Side-Chain Edits at the Interface Between a Nanobody and Ribosomal Protein L38e

A lone glutamate is the most distinctive feature of the site studied here: it is the only acidic side chain on a stretch of target surface otherwise made of lysines, an arginine, and greasy or neutral residues. The target is ribosomal protein L38e, a small protein of the large ribosomal subunit, and the binder is a nanobody, a single antibody domain that makes contact through three loops, CDR1, CDR2 and CDR3. Every structure and every change in binding described below is computed; none has been measured.

Target, ribosomal protein L38e: MPSQVTDIKEFIEICRRKDASSAHVKKTSPQQIKFKVRCNRYLYTLVLKDQDKAEKLKQSLPPSLTISDVPKKNQKGKRVAK
Starting nanobody: QVQLQESGGGLVQAGGSLRLSCTASGRTSSIATMGWFRQAPGKEREFVATVLVLVDLADYADSVKGRFTISRDNAKNTVYLQMNSLKPEDTAVYYCAAAIRGFTSDERYFDYWGQGTQVTVSS

Folding the sequences together gives this model.
Amino acid sequence: MPSQVTDIKEFIEICRRKDASSAHVKKTSPQQIKFKVRCNRYLYTLVLKDQDKAEKLKQSLPPSLTISDVPKKNQKGKRVAK
Amino acid sequence: QVQLQESGGGLVQAGGSLRLSCTASGRTSSIATMGWFRQAPGKEREFVATVLVLVDLADYADSVKGRFTISRDNAKNTVYLQMNSLKPEDTAVYYCAAAIRGFTSDERYFDYWGQGTQVTVSS
């Protein structure tokens, strides 16, 4: 069940929860970077437009949380990654 | 490659207030979290407060909640600790610390430390 968060502070607080298991970062375009954190019931999503801010956010997440980068899709987005 | 310099320590009477400052220099863009720890004579160093650089999110030890406030001046690479309603039990050397990754109160994740500034609270 996706849930969108618009506030960076709120997203970081969710990442600090005991039920937060993993986070994923995906750059979908030069002006769109999505952060997702998996908790027991919800997948929380934060969308950022600034790459520098996105990199700082990755740096700012709890050190115990597993963070993975999702591969960037091609410009037209029509291939299957293997 | 980050240097931290504390200031503002001193002698103050119980019930009084004191403001500590810590200025970071060097590769300050690498810092995710800044904070304060303290060590009284004969005791283990303990967490006091941390603040995240990216947003104004702070965490406090239970013993100082409601009395101490941590804040940042992004333009000056400086963190402050406002200490109000001081007690003799707050007497300690206060250390500024910085972490290059993570938001945490666990001292093991802090990469850089200042030299410490003495705070003495008399009865």

Residues are numbered sequentially along each chain, not by an antibody scheme. The glutamate is target Glu13. It shares a helix with Ile8, Lys9, Ile12 and Arg16, and beside that helix lie Lys56, Leu57, Gln59 and Ser60, followed by the loop residues Leu61 and Pro63. In the starting model, CDR2 covers the helix: Leu57 of the nanobody packs on Lys9, Ile12 and Glu13, Leu54 packs on Lys56 and Leu57 of the target, and Asp59 forms a salt bridge with Arg16. CDR1 and CDR3 hold Gln59, and CDR3 also reaches Pro63.

Each step edits the best design so far, called the reference. An edited design that ranks higher becomes the new reference; otherwise the reference stands.

Step 1. The edit is Leu57 to Lys, in CDR2. Its predicted effect is negative, and the starting design remains the reference. Leu57 lies against Lys9, Ile12 and Glu13 of the target, whereas with Lys57 the model no longer settles on a dependable placement. A likely reason is that a charged side chain replaces a greasy one beside Ile12, with basic Lys9 and Arg16 close by.

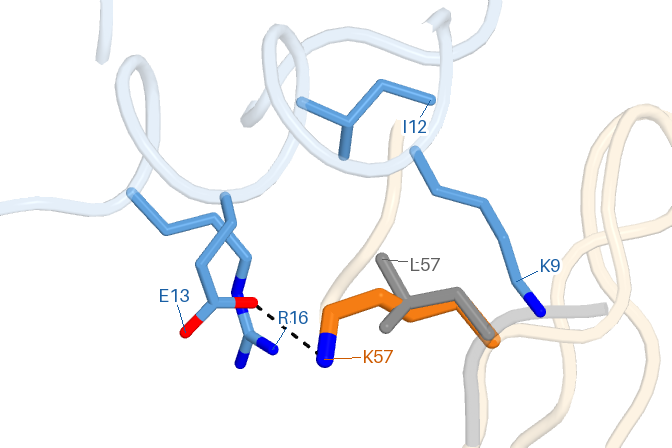
Close-up of the edit Leu57 to Lys, with the old side chain in gray, the new one in orange and target residues Lys9, Ile12, Glu13 and Arg16 in blue. Here and below, any dashes link polar atoms that lie close in one sampled model; the discussion ignores those that don't recur across predictions.

Step 2. Three edits are made together: Leu57 to Ile in CDR2, and Ser105 to Gly and Phe110 to Tyr in CDR3. The modelled interface improves, and this triple variant becomes the reference. Ile57 keeps the packing of Leu57 on Lys9, Ile12 and Glu13, as expected of a side chain equally greasy and similar in size. Positions 105 and 110 have no lasting contact with the target before or after, and a backbone hydrogen bond from Ser30 to Gln59 is lost. The contacts therefore do not explain the gain, which belongs to the set.

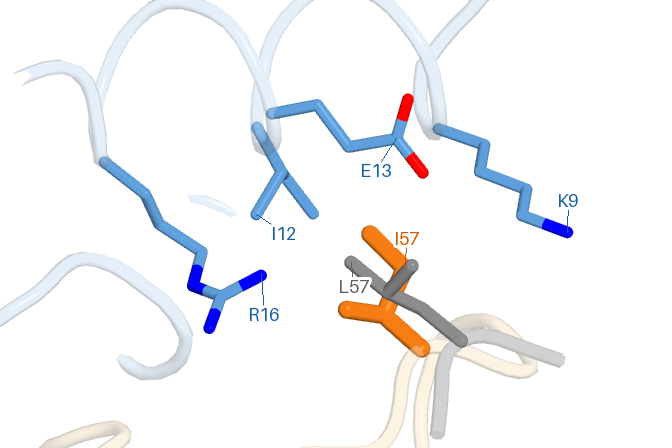
Close-up of the edit Leu57 to Ile, with target residues Lys9, Ile12, Glu13 and Arg16.

Step 3. Leu54 to Tyr, in CDR2, is the only edit. It is predicted to be harmless, ranking level with the reference, which is kept. Leu54 packs on Lys56 and Leu57 of the target; Tyr54 does the same and adds Ile8. Against this, Ser29 and Ile31 lose their backbone hydrogen bonds to Lys56, and Val55 leaves Ile8. The larger aromatic ring probably gains about as much as its neighbours give up.

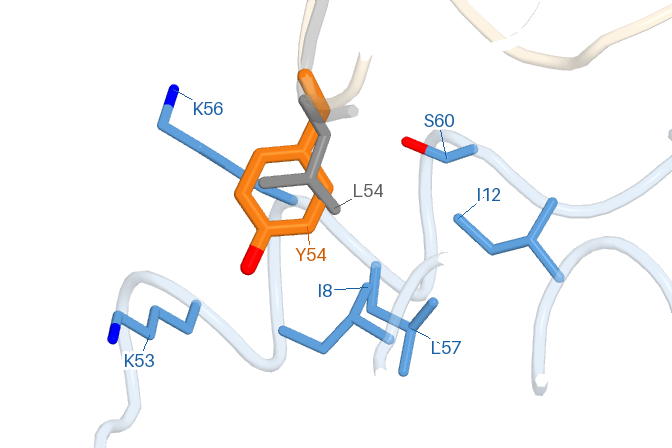
Close-up of the edit Leu54 to Tyr, with target residues Ile8, Ile12, Lys53, Lys56, Leu57 and Ser60.

Step 4. The edits are Ile57 to Lys, Ile100 to Leu and Gly105 to Ser, the last restoring the starting residue. Together they rank far lower, and the reference is unchanged. Ile57 packs on Lys9, Ile12 and Glu13, Ile100 only grazes Gln59, and Gly105 lies clear of the target; in the variant none of the three is placed reliably. Lys57 is the likeliest cause, since it again puts a charge where a greasy side chain was buried, but the step does not isolate it.

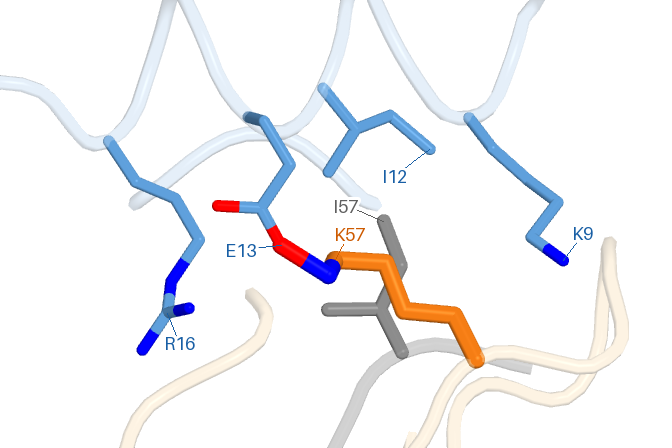
Close-up of the edit Ile57 to Lys, with target residues Lys9, Ile12, Glu13 and Arg16.

Step 5. Ile100 to Leu, in CDR3, is tested alone. The predicted effect is neutral, and the reference is retained. Either side chain makes only glancing contact with Gln59. The two are isomers of equal greasiness, so little difference would be expected.

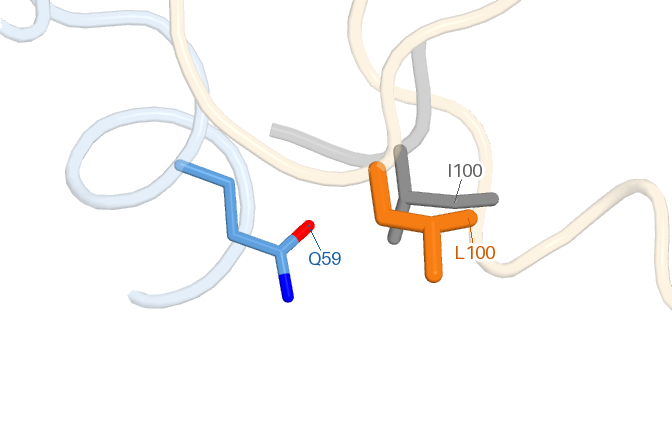
Close-up of the edit Ile100 to Leu, with target residue Gln59.

Step 6. Three neighbouring CDR2 residues change: Leu54 to Thr, Val55 to Leu and Ile57 to Gln. The modelled interface deteriorates badly, so the reference stands. Before the edits, Leu54 packs on Lys56 and Leu57, Val55 on Ile8, and Ile57 on Lys9, Ile12 and Glu13. Afterwards the loop has no trustworthy position on the target. Thr54 and Gln57 both put polar groups in place of greasy ones, which may weaken the packing, though no single edit can be blamed.

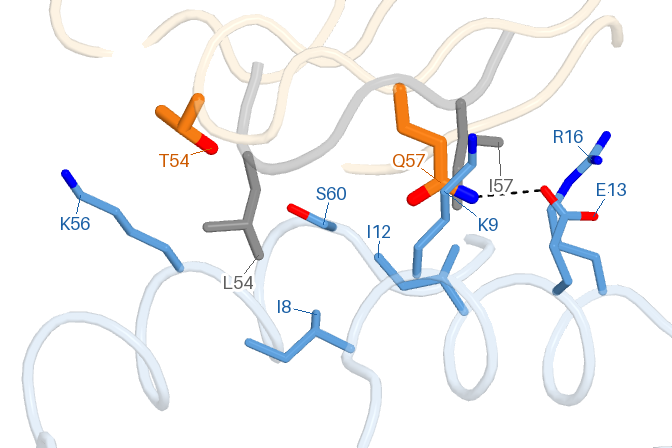
Close-up of the edits Ile57 to Gln and Leu54 to Thr, with target residues Ile8, Lys9, Ile12, Glu13, Arg16, Lys56 and Ser60.

Step 7. One edit falls in each loop: Ser30 to Arg in CDR1, Asp59 to Gly in CDR2 and Thr104 to Ser in CDR3. The combination is predicted to be very harmful and is not carried forward. In the reference, Ser30 lightly brushes Gln59, Asp59 forms a salt bridge with Arg16, and Thr104 packs on Pro63; the variant has no convincing pose. Glycine cannot replace the charge that Asp59 offers Arg16, a plausible contributor, but the edits are not separated.

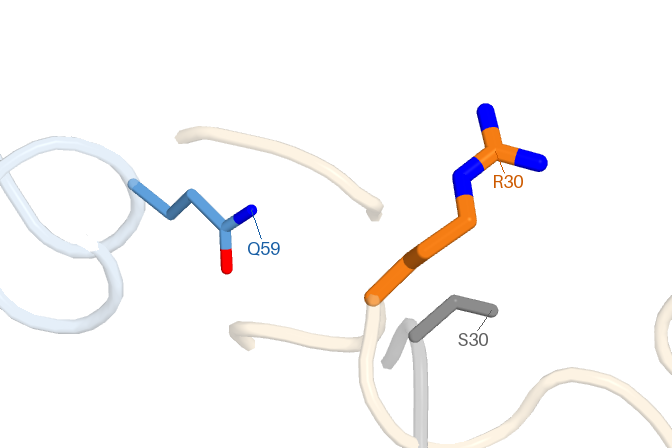
Close-up of the edit Ser30 to Arg, with target residue Gln59.

Step 8. The edits are Ala32 to Ser in CDR1, with Leu54 to Phe and Ile57 to Arg in CDR2. This variant ranks lower, and the reference is kept. Ser32 still packs on Gln59, and Phe54 extends the packing of Leu54 to Ile8 and Lys53. Arg57 trades its packing on Lys9 and Ile12 for a salt bridge with Glu13. Backbone hydrogen bonds from Ser29 and Ile31 to Lys56 disappear, as does the contact of Val55 with Ile8. Perhaps one salt bridge does not repay the greasy packing lost at position 57, although the other edits may share the blame.

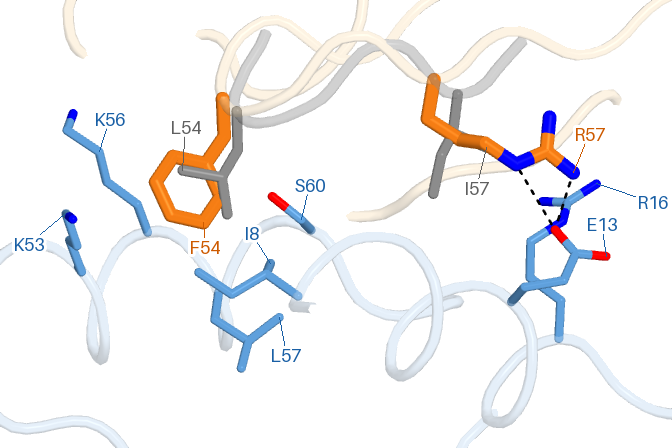
Close-up of the edits Leu54 to Phe and Ile57 to Arg, with target residues Ile8, Glu13, Arg16, Lys53, Lys56, Leu57 and Ser60.

Step 9. Here Ile57 to Leu is joined by Ile100 to Leu and Asp111 to Asn. The set ranks level with the reference, which does not change. Leu57 packs on Lys9, Ile12 and Glu13 just as Ile57 does, Leu100 still only skims Gln59, and position 111 is away from the target in both designs. The result suggests that position 57 accepts either branched greasy side chain.

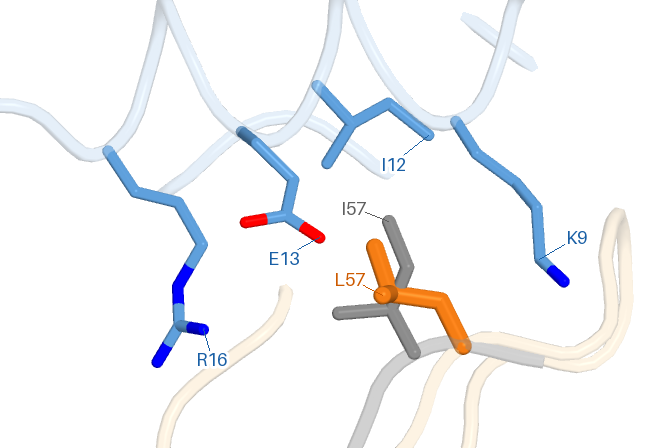
Close-up of the edit Ile57 to Leu, with target residues Lys9, Ile12, Glu13 and Arg16.

Step 10. Ile31 to Gln, Leu54 to Tyr and Gly102 to His are introduced together, one in each loop. The predicted effect is strongly negative; the reference remains. Ile31 had made a backbone hydrogen bond to Lys56, Leu54 had packed on Lys56 and Leu57, and Gly102 had paired backbone to backbone with Gln59. None of these survives in a reliable model. Tyr54 is harmless by itself, so suspicion falls on the other two, perhaps on the bulk of histidine where glycine has no side chain.

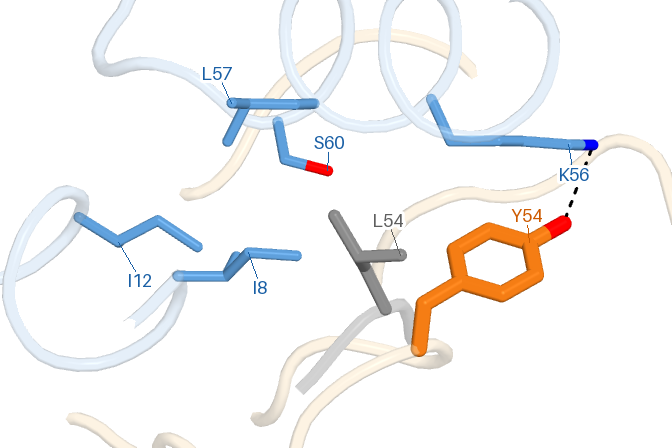
Close-up of the edit Leu54 to Tyr, with target residues Ile8, Ile12, Lys56, Leu57 and Ser60.

Step 11. Three CDR3 edits are combined: Ile100 to Leu, Arg101 to Tyr and Tyr109 to Glu. They are predicted to be harmful as a set, and the reference stands. Leu100 now makes a backbone hydrogen bond to Gln59, and Tyr101 packs on that same residue, which Arg101 scarcely reached. However, Glu109 abandons Pro63, Thr104 leaves it too, and the salt bridge from Asp59 to Arg16 is lost. A charged side chain is probably a poor partner for nonpolar Pro63, but the edits are not isolated.

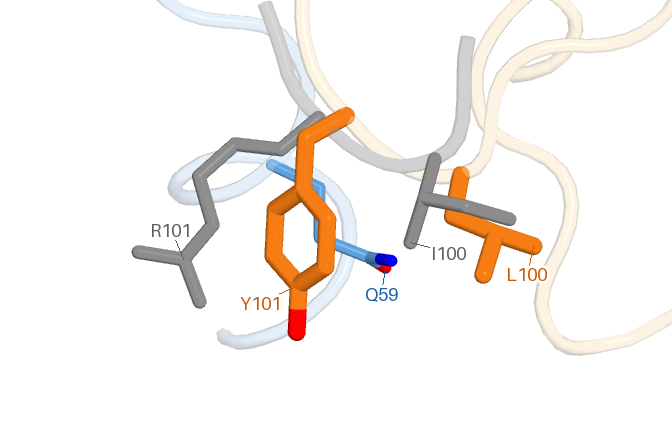
Close-up of the edits Arg101 to Tyr and Ile100 to Leu, with target residue Gln59.

Step 12. The edits are Ile100 to Leu, Phe103 to Met and Tyr109 to Val, all in CDR3. The variant ranks higher and becomes the reference. Met103 still packs on Arg16, though the backbone pairing of Phe103 with Leu61 is gone, and Val109 still packs on Pro63. Leu100 and Ser30 now make backbone hydrogen bonds to Gln59, the Arg101 side chain bonds to the backbone of Pro63, and Ile57 reaches Arg16; Val55 loses Ile8. Smaller, nonaromatic side chains at 103 and 109 may let the loop settle more closely, but the credit is shared.

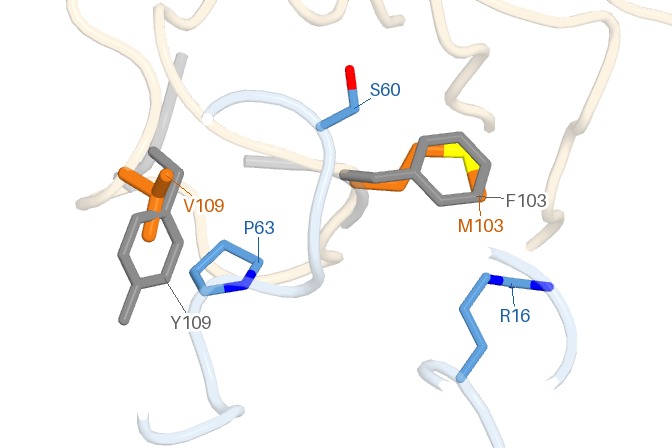
Close-up of the edits Phe103 to Met and Tyr109 to Val, with target residues Arg16, Ser60 and Pro63.

Step 13. Ser29 to Asn, Ile57 to Arg and Arg101 to Gly are made in one variant. It ranks far lower and is set aside. Ser29 gives a backbone hydrogen bond to Lys56, Ile57 packs on Lys9, Ile12 and Arg16, and Arg101 both packs on Pro63 and bonds to its backbone. With the edits, the model cannot place the interface with any assurance. Arg57 adds positive charge beside Lys9 and Arg16, and Gly101 has no side chain to reach Pro63; either could contribute.

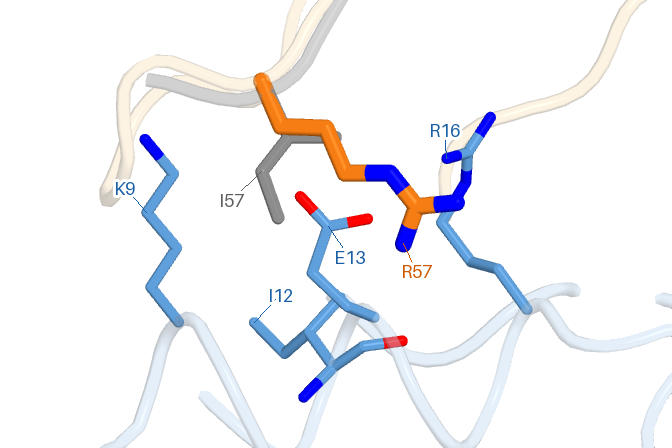
Close-up of the edit Ile57 to Arg, the variant laid onto the earlier design's pose, with target residues Lys9, Ile12, Glu13 and Arg16.

Step 14. Asp111 to Asn, in CDR3, is tried alone. It is predicted to be harmless, and the reference is kept. Neither side chain has a lasting contact with the target, so a flat result is unsurprising. Val109 loses its packing on Pro63, apparently without cost.

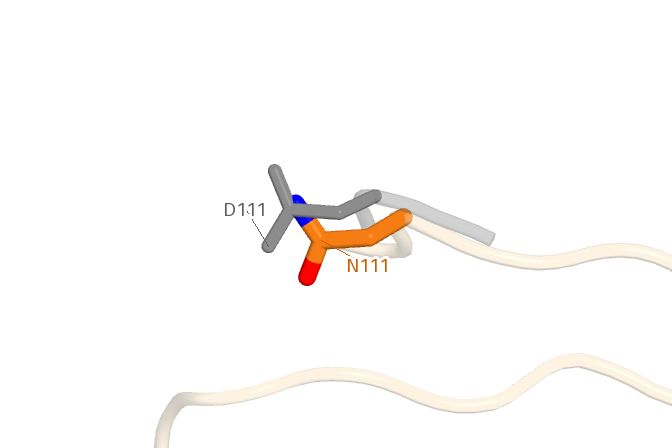
Close-up of the edit Asp111 to Asn, with no target residue near enough to be drawn.

Step 15. Leu54 to Ile is combined with Met103 to Phe and Val109 to Tyr, the last two restoring starting residues. The predicted effect is negative, and the reference does not move. Each edited residue keeps its partners: Ile54 on Lys56 and Leu57, Phe103 on Arg16, Tyr109 on Pro63. The losses lie nearby, where Ile57 leaves Arg16 and Arg101 swaps Pro63 for Gln59. The bulkier aromatic rings may displace these neighbours, although Ile54 is not ruled out.

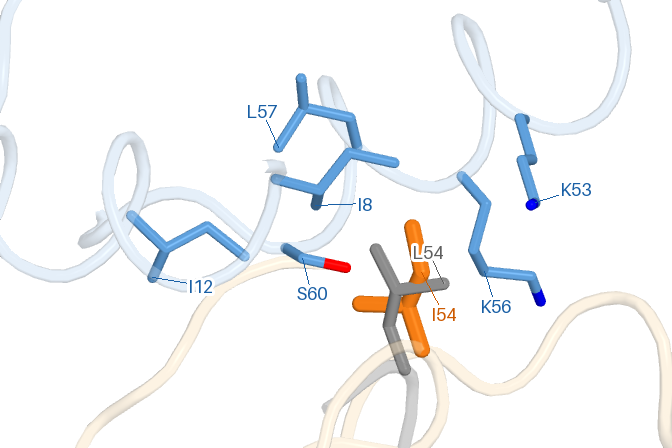
Close-up of the edit Leu54 to Ile, with target residues Ile8, Ile12, Lys53, Lys56, Leu57 and Ser60.

Step 16. The edits are Ser29 to Leu in CDR1, with Val55 to Phe and Asp56 to Glu in CDR2. The modelled interface deteriorates sharply, and the reference stays. Phe55 spreads over Ile8, Ile12, Lys56, Leu57 and Ser60, where Val55 touched only Lys9. Yet the backbone hydrogen bonds from Ser29 to Lys56 and from Asp56 to Lys9 vanish, and Leu54 and Ile57 each give up part of their packing. The large ring may push the rest of the loop aside; the three edits remain entangled.

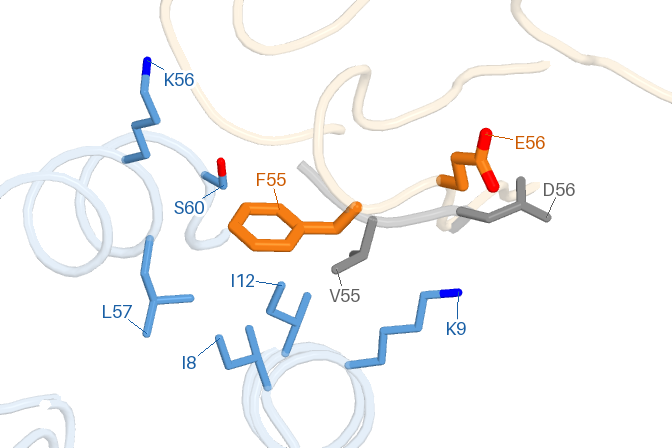
Close-up of the edits Val55 to Phe and Asp56 to Glu, with target residues Ile8, Lys9, Ile12, Lys56, Leu57 and Ser60.

Step 17. Met103 to Phe is now made alone. It ranks far lower, and the reference keeps Met103. Phe103 still packs on Arg16, and Leu54 and Val55 gain contact with Ile8. But Asp59 loses its salt bridge with Arg16, Ile57 withdraws from the same arginine, and Ser30 loses its backbone hydrogen bond to Gln59. The stiffer aromatic ring probably fits less well among the residues that share Arg16.

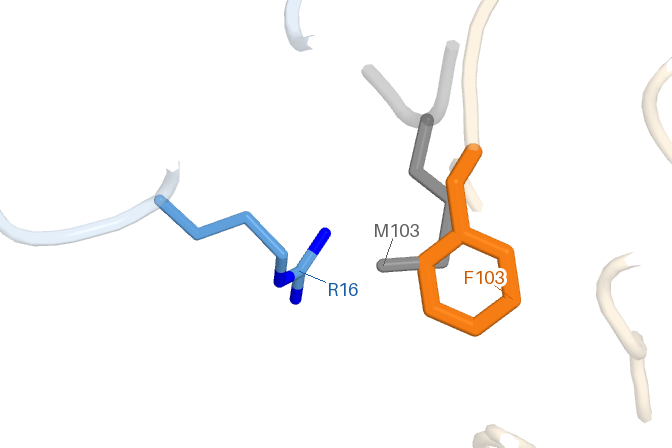
Close-up of the edit Met103 to Phe, with target residue Arg16.

Step 18. The edit is Val53 to Lys, in CDR2. It ranks higher and is carried into the reference. Neither Val53 nor Lys53 has a steady contact with the target, while Ile31 loses its backbone hydrogen bond to Lys56 and Val109 its packing on Pro63. The contacts offer no explanation for the gain.

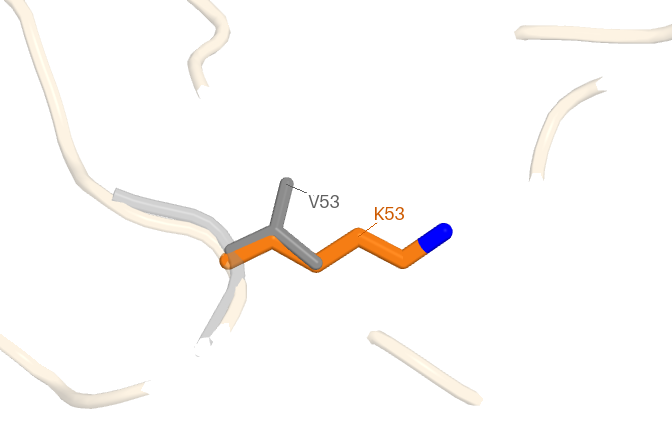
Close-up of the edit Val53 to Lys, with no target residue near enough to be drawn.

The best design is the product of step 18. It carries Lys53, Ile57, Leu100, Met103, Gly105, Val109 and Tyr110, its interface is modelled with confidence, and it is predicted to bind far better than the starting design.

Final nanobody: QVQLQESGGGLVQAGGSLRLSCTASGRTSSIATMGWFRQAPGKEREFVATVLKLVDIADYADSVKGRFTISRDNAKNTVYLQMNSLKPEDTAVYYCAAALRGMTGDERVYDYWGQGTQVTVSS

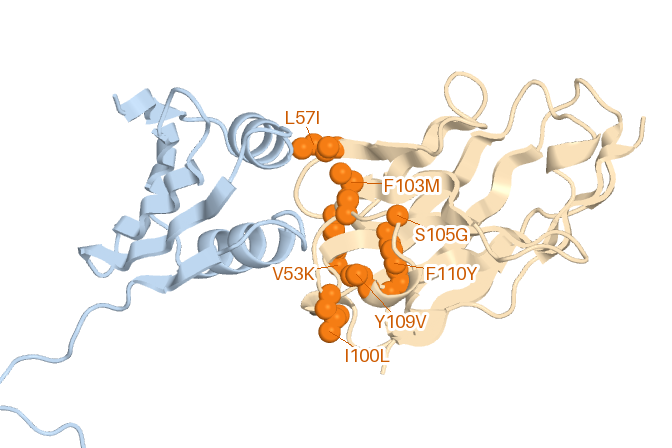
The whole final complex, with the target in pale blue, the nanobody in pale orange and the side chains that differ from the start shown as orange spheres.

What this target wants from a binder

The predictions favor a greasy CDR2 centred on position 57, where isoleucine or leucine lies over Lys9, Ile12 and Glu13. Lysine there is harmful even alone, and every variant with arginine or glutamine ranks lower, though always with other edits present. The salt bridge available from arginine to Glu13 is not enough to rescue its variant. Position 54 suits leucine, and tyrosine is tolerated; threonine, phenylalanine and isoleucine appear only in losing combinations.

Arg16 calls for an acidic partner, Asp59, with a slim, flexible, greasy neighbour at 103. Methionine is clearly preferred to phenylalanine there in the later background. Gln59 is held largely through the nanobody's backbone, so keeping Gly102 seems prudent, though its replacement was never tested alone. Leucine and isoleucine are interchangeable at 100 when tested singly. At Pro63, Arg101 and Thr104 make the contacts in the final model, while packing from position 109 appears dispensable.

What to avoid is added positive charge or polarity against Ile12, and probably bulk at positions 55 and 103, even where it brings more contact. The gain from Lys53 is a caution of another kind: a residue may matter in the predictions without touching the target, and its reason stays open.